# Design review: a helical minibinder for a MarR-type protein

The target, an HTH marR-type domain-containing protein from Streptomycetaceae: MNTTSGLHDHLGYWLRRLSDEVHGRFEAELDRHGVTVSQWGVMISVFHGHDTTKAVAAHMDIDPGAVSRLVDRLAVKGLIRREPDPVSRRTVRLVLTEQGQSLVPELAEIADRNDTHYFGSLDADRRRQLEEWIRHLVGEAHPAPHTPPERSER

The starting binder, 66 residues long: PLSPRQERIIRLMVSHTRYYLRYRRRSARGLARAGSEEERAAIRRSMEREARQFRRVNRQLLRRLQ

Co-folded model of the target and the binder:
């Protein structure tokens, strides 16, 4: 008996649907705090020590021009600033403002709650296995960096 | 034993401490290379500001841990 696979027979359909739901809820929650998902990515990257445009771009797997535009938006919001490095004055460092540093824990908790909302019903072993499989498939099958999707400025 | 949420907060605290220590080390080197007392005073004011910010954010993270 020969049958053609239906739309719901492919993991790609369910992965896209899950990704859209996870991202959409996260984006809506972040919007209430005045940042986009990409802007949060820059802030958390700087918070973890990636403090040049180049380092943030590498960490987020996006081009440095995109990072520069995100930093411009965050600077207008008073969450980040650019400073010359005190030793290597040609190097520009990205520094979270006091407001930016204080906001990071709130945004991290939003990310944690969103993660729990979608994945909290999985026990620790299943969560670890799921992460291992996804990282394996992404890392071996398609190692090339992605261009981030465009968003309206907010 | 710590919950997964508590573990993530602790990782944030560790990363924030590394962020602050890197800033402090750069500032110390900047003080060593400063060419004027005005430049040294500016670096010291920035270091004091960052120390206050670090303490405030660290307290915020500690409160979230509870």
């Amino acid at each position: 008996m020969n049958t053609t696979s239906g739309l719901h027979d492919h993991l790609g359909y369910w992965l896209r649907r899950l990704s859209d739901e996870v991202h959409g809820r996260f984006e809506a929650e972040l919007d209430r705090h005045g940042v986009t998902v990409s802007q949060w990515g820059v802030m958390i990257s700087v918070f973890h020590g990636h403090d040049t445009t180049k380092a943030v771009a590498a960490h987020m797997d996006i081009d440095p021009g995109a990072v520069s535009r995100l930093v411009d938006r965050l600077a207008v919001k008073g969450l980040i600033r650019r400073e010359p490095d005190p030793v290597s004055r040609r190097t520009v460092r990205l520094v979270l403002t006091e407001q930016g540093q204080s906001l990071v824990p709130e945004l991290a908790e939003i990310a944690d709650r969103n993660d729990t909302h979608y994945f909290g019903s999985l026990d620790a072993d299943r969560r670890r296995q799921l992460e291992e499989w996804i990282r394996h498939l992404v890392g071996e099958a398609h190692p090339a960096p992605h261009t981030p999707p465009e968003r309206s400025e907010r | 034993p710590l919950s997964p949420r508590q573990e993530r907060i602790i990782r944030l605290m560790v990363s924030h401490t590394r962020y602050y220590l890197r800033y402090r080390r750069r500032s110390a080197r900047g003080l060593a290379r400063a060419g004027s007392e005005e430049e040294r005073a500016a670096i010291r004011r920035s270091m004091e500001r960052e120390a206050r910010q670090f303490r405030r954010v660290n307290r915020q993270l500690l409160r979230r841990l509870q």

The site centred on target F47, Q101 and P105, flanked by acidic E98, E109 and D112 and by a mixed-charge region around D51, R81, D85 and R93. The binder lay across it with two helices. All structures and binding outcomes here were predicted by computer, not measured.

Each candidate was made from the baseline, the best design up to that point, and compared with it. Substitutions always refer to the binder.

## The ends of helix 1

R8E reversed the charge of an arginine that formed a salt bridge with target D112. It was predicted to be damaging. The binder could no longer be placed reliably, probably because glutamate was repelled by this acidic patch.

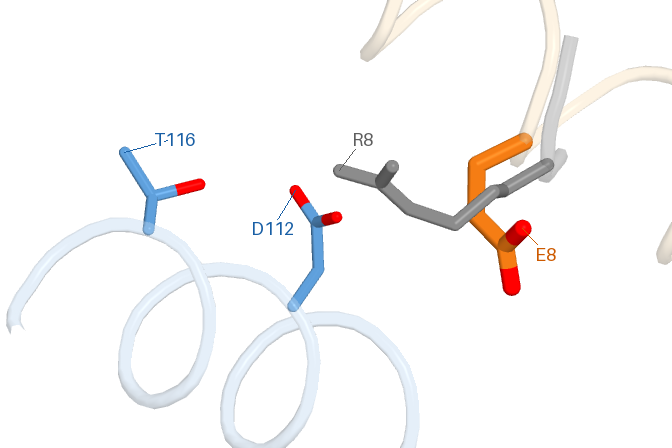
R8E near target D112 and T116, with the old side chain in gray, the new one in orange and target residues in blue. In every panel, a dashed line is a polar contact in that particular model; some don't hold up in repeat predictions, and the text doesn't count them.

R29M replaced an arginine that only grazed target V87. The change was predicted to be harmless, but was not kept. Methionine rested against V87, while binder Q60 lost its packing against target S102, with no net benefit.

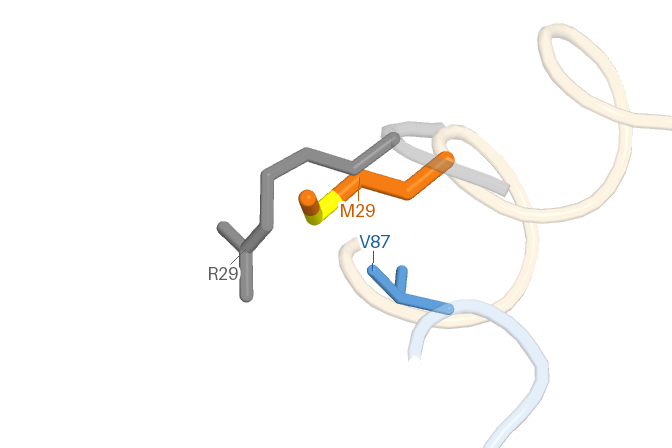
R29M beside target V87.

R26P and R29G together replaced that same arginine and binder R26, which formed salt bridges with target D51 and D85 and lay against R93. The calculation disfavored the pair, and no dependable binding arrangement emerged. Lost salt bridges could explain this, as could the tendency of proline and glycine to destabilize helices.

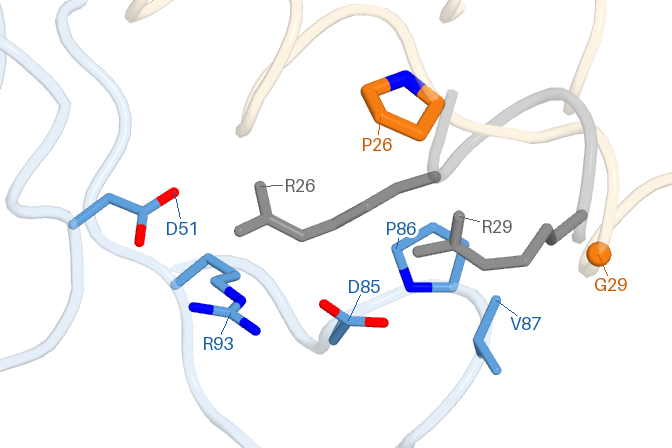
R26P and R29G overlaid on the earlier pose, with target D51, D85, P86, V87 and R93.

## The central face around target F47, Q101 and P105

H16D came with R29L. Binder H16 had leaned on target F47 and hydrogen-bonded to Q101, while R29 skimmed target V87. The candidate was expected to be a weaker binder, and its placement was uncertain. Since position 29 had accepted methionine, a carboxylate beside the F47 ring was the likelier cause, though it was not tested alone.

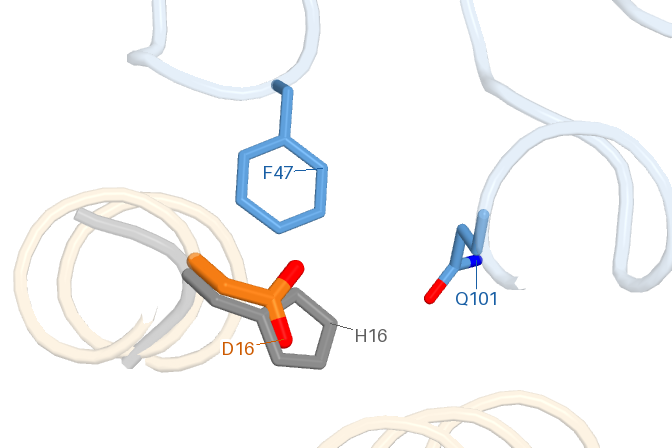
H16D overlaid on the earlier pose, with target F47 and Q101.

S27R and L61E replaced a serine at the fringe of target P86 and a leucine seated on target P105. Together they were predicted to be harmful, leaving no well-defined complex. Trading a nonpolar contact with proline for a charge may have been costly, but the new arginine could also have contributed.

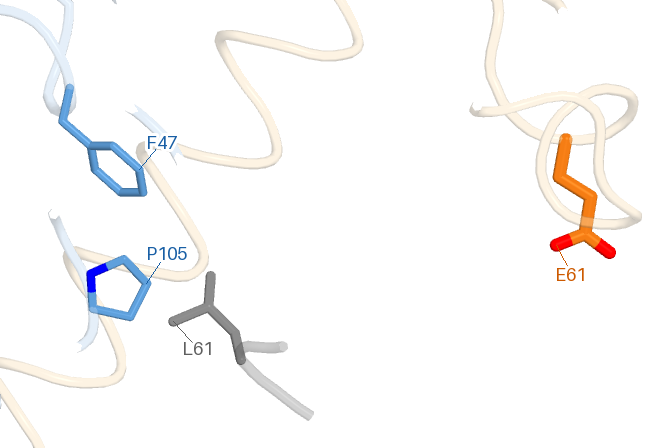
L61E overlaid on the earlier pose, with target F47 and P105.

Q53R altered a helix 2 glutamine that lay against target E98 and hydrogen-bonded to Q101. The modelled interface deteriorated, and no reliable contacts could be assigned. Despite the acidic neighbour, arginine may have been too long for the space or too near target R81.

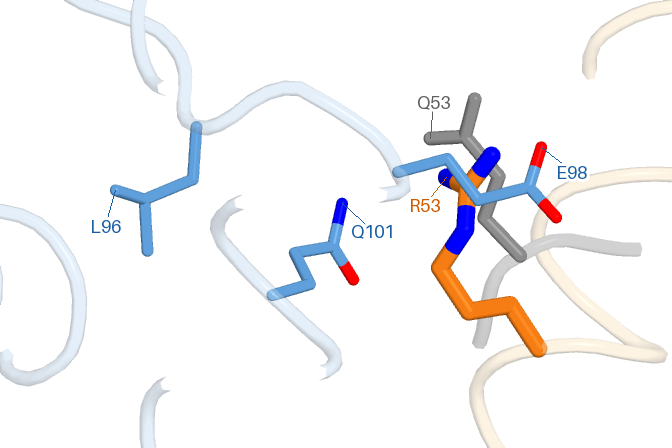
Q53R among target L96, E98 and Q101.

Y20T shrank a helix 1 tyrosine that had no consistent contact with the target. It was predicted to be advantageous and entered the baseline. Threonine made no lasting contact either, but binder Y23 gained a hydrogen bond to target E83 and contact with V95, and binder R26 settled against target D85. The effect appeared indirect, with removal of the ring perhaps letting the helix seat differently.

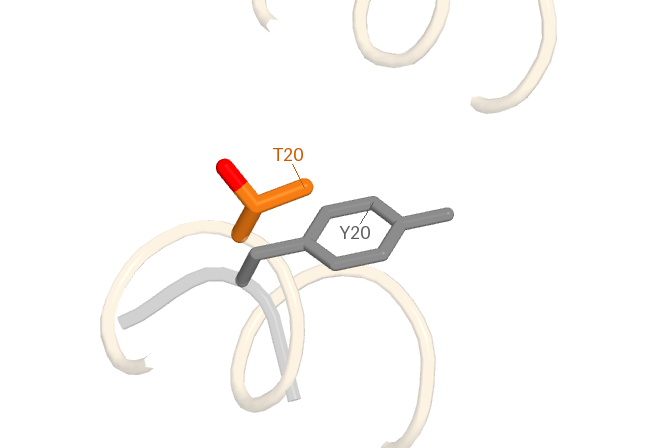
Y20T, with no target residue near enough to be drawn.

S15D and H16L changed neighbours that both touched target F47 in this baseline, the serine hydrogen-bonding to target H48 and the histidine to Q101. The pair was favored by the calculation and carried forward. Both new residues met F47 without those hydrogen bonds. Binder L12 reached target P105 and binder I43 reached P86, while binder R49 gained a salt bridge to target E83 and binder E50 lost its bridge to R81. Leucine plausibly suited the aromatic ring, but neither substitution could be credited separately.

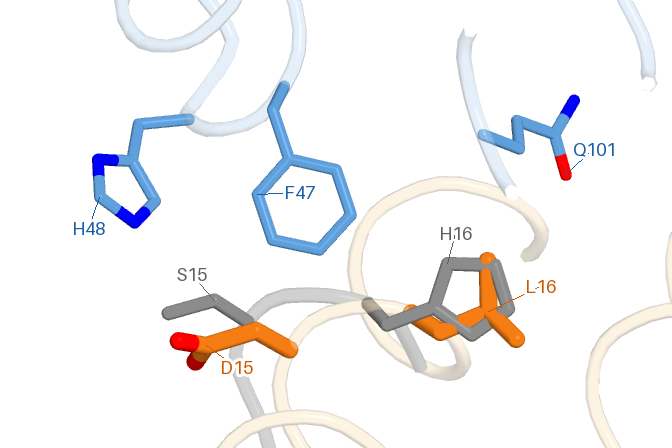
S15D and H16L with target F47, H48 and Q101.

L12M exchanged the leucine resting on target P105 for another nonpolar residue. It was predicted to be tolerated, and the baseline stayed as it was. Methionine kept the contact and apparently did the same job.

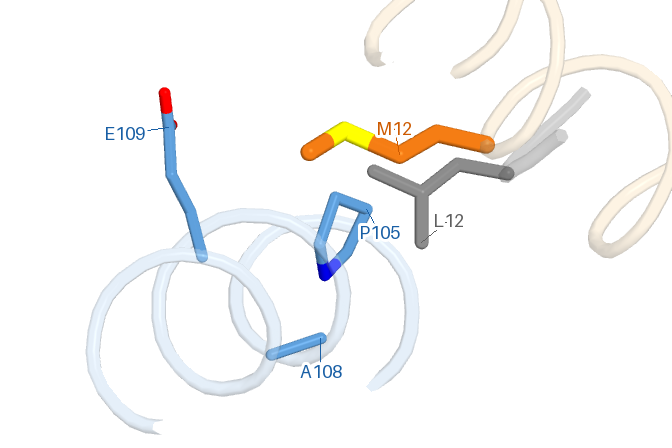
L12M near target P105, A108 and E109.

L12Q and R33K replaced that leucine and an arginine lying against target V87. The modelled interface improved, and both were retained. Glutamine stayed against P105 and added a hydrogen bond to its backbone, lysine only brushed V87, and binder L16 gained contact with target Q101. The hydrogen bond, which neither leucine nor methionine could offer, was a plausible source of the gain, although L12Q was not isolated.

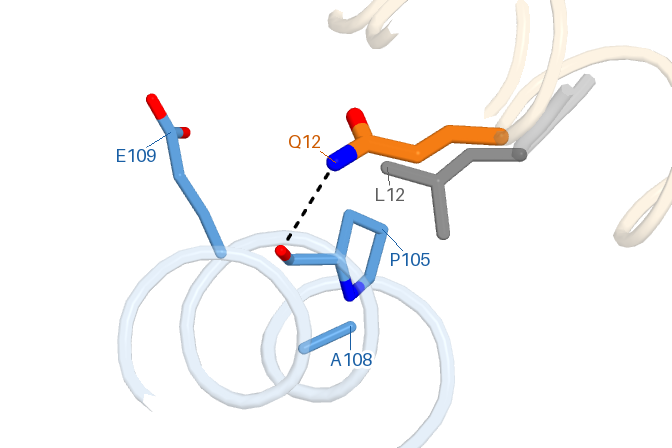
L12Q near target P105, A108 and E109.

Q53I replaced a glutamine whose contact was now with target E98 alone. This candidate was expected to be a much stronger binder and became the baseline. Isoleucine fitted against target E98 and Q101, and binder E50 regained its salt bridge to target R81, while binder L16 drew away from Q101. Taken with Q53R, this suggested that a compact hydrophobic residue suited the aliphatic stems of these polar target side chains.

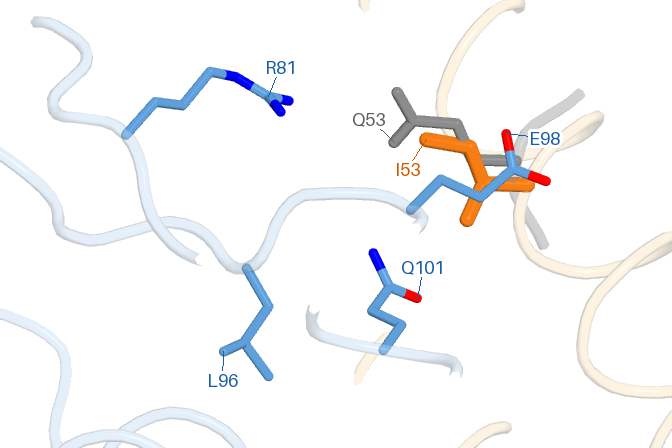
Q53I among target R81, L96, E98 and Q101.

D15E lengthened the acidic residue adjoining target F47. The calculation was indifferent, so aspartate remained. Glutamate made the same contact, suggesting that the extra reach added little.

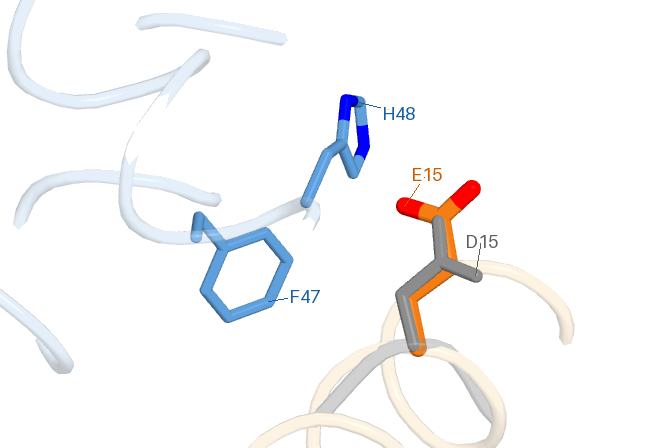
D15E beside target F47 and H48.

## Polar contacts along target E98 to D112 and near F47

R56Y put an aromatic ring in place of the arginine salt-bridged to target E98. It was predicted to be severely damaging, and the binder had no trustworthy position on the target. Tyrosine could not replace the charge pairing, and its rigid bulk may also have fitted poorly.

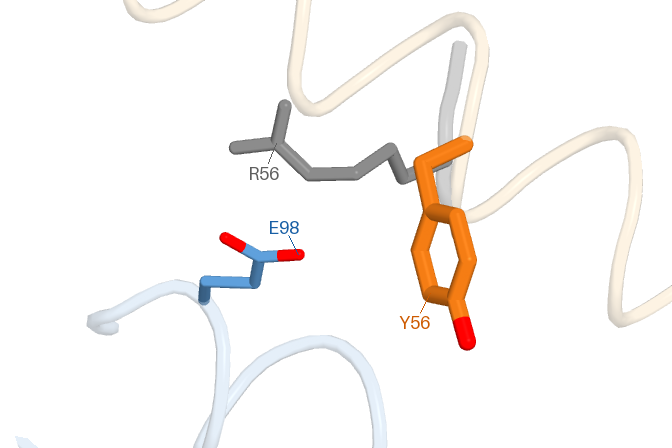
R56Y overlaid on the earlier pose, with target E98.

L16K introduced a charge where leucine met target F47. The result was expected to be a weaker binder. Lysine still touched F47 and also reached target Q101 with a hydrogen bond, while binder Q60 lost its bond to target S102. The cost of partly burying a charge probably outweighed the new contact, in keeping with the H16D candidate.

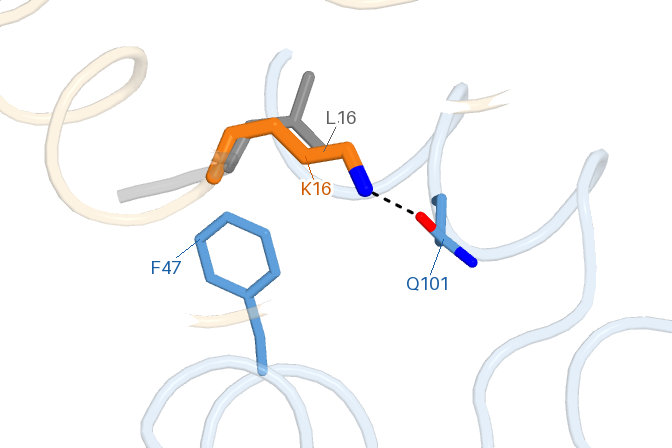
L16K with target F47 and Q101.

Q60S shortened the glutamine hydrogen-bonded to target S102. It was predicted to be harmless and was not adopted. Serine had no persistent partner on the target, so that bond seemed dispensable.

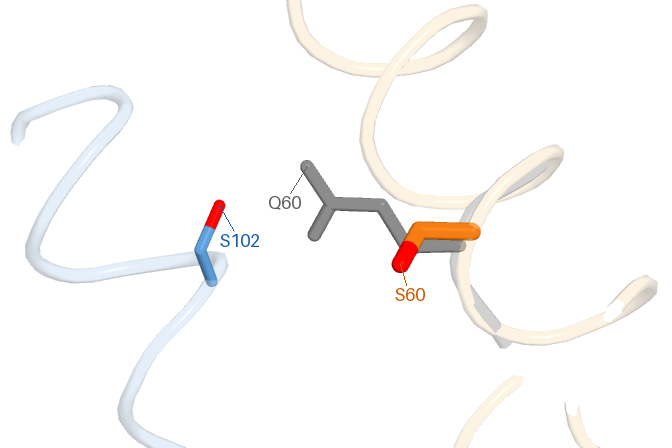
Q60S near target S102.

R22H accompanied Q60F. Binder R22 had hydrogen-bonded to the backbone of target F47 and run alongside H48 and G49, while binder Q60 bonded to target S102. The calculation strongly disfavored the pair. Histidine bonded to target D51 instead, and phenylalanine scarcely reached E106. Binder R26 and V57 also lost packing against target D85 and S102, respectively. Given Q60S, losing the S102 hydrogen bond was unlikely to be the whole cause, leaving the missing arginine, the bulky phenylalanine or both as suspects.

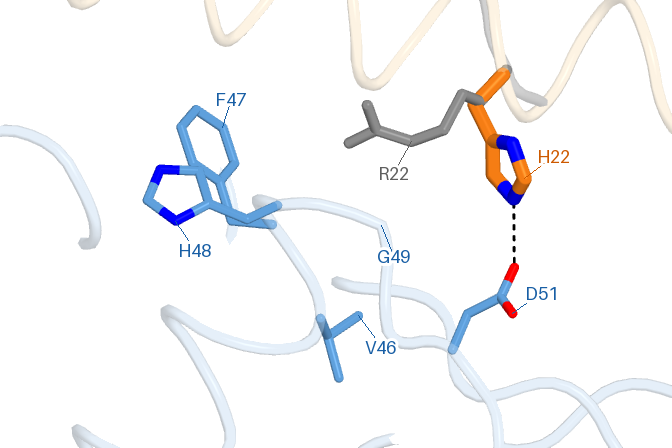
R22H with target V46, F47, H48, G49 and D51.

R8N removed an arginine that now formed a salt bridge with target E109 and lay against D112. It was predicted to be tolerated, with no gain, and arginine stayed. Asparagine made only glancing contact with either residue. The earlier R8E penalty therefore probably reflected the added negative charge more than the lost salt bridge.

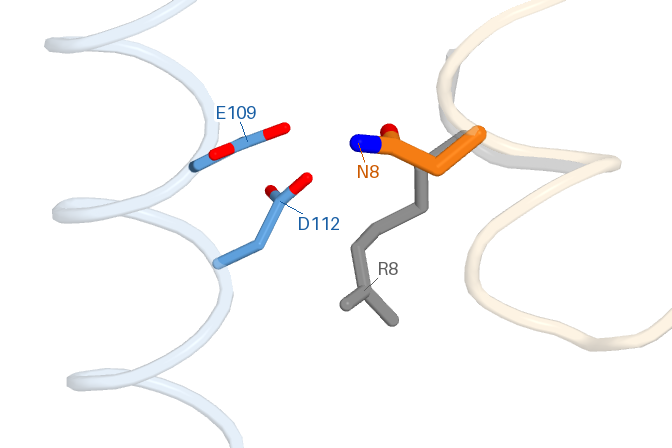
R8N near target E109 and D112.

## The whole interface

The best design was the Q53I candidate, carrying L12Q, S15D, H16L, Y20T, R33K and Q53I. It had a confidently modelled interface and was expected to be a much stronger binder than the starting design.

Its sequence: PLSPRQERIIRQMVDLTRYTLRYRRRSARGLAKAGSEEERAAIRRSMEREARIFRRVNRQLLRRLQ

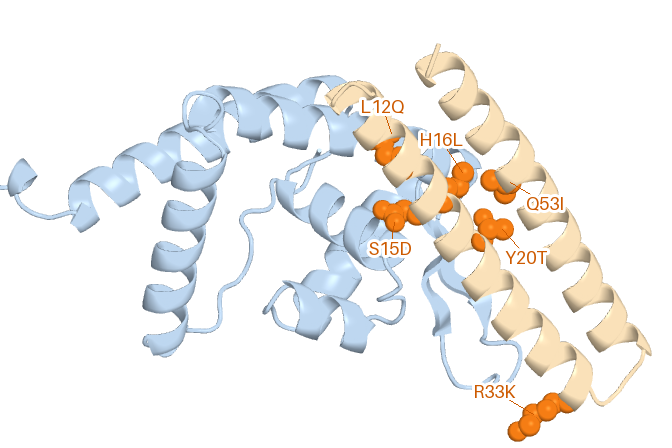
The final complex, with the target in pale blue, the binder in pale orange and side chains that differ from the start as orange spheres.

The predictions favored a largely nonpolar centre ringed by charge pairs. The clearest evidence was for isoleucine at binder position 53, against target E98 and Q101, and arginine at 56, paired with E98. Leucine was preferred to lysine at 16, beside target F47, and threonine to tyrosine at 20, outside the direct contacts. Paired substitutions gave less certain support to glutamine at 12 and leucine at 61, both on target P105, and to arginines at 22 and 26, reaching the target's F47 backbone and its D51 and D85, respectively. Binder Y19 and Y23 supplied packing and hydrogen bonds but were never varied.

Binder positions 8, 15, 29 and 60 each accepted an alternative. The predictions argued against an acid at 8, a charge at 16, arginine at 53 and tyrosine at 56. They also disfavored, as pairs, helix breakers at 26 and 29, S27R with L61E, and R22H with Q60F.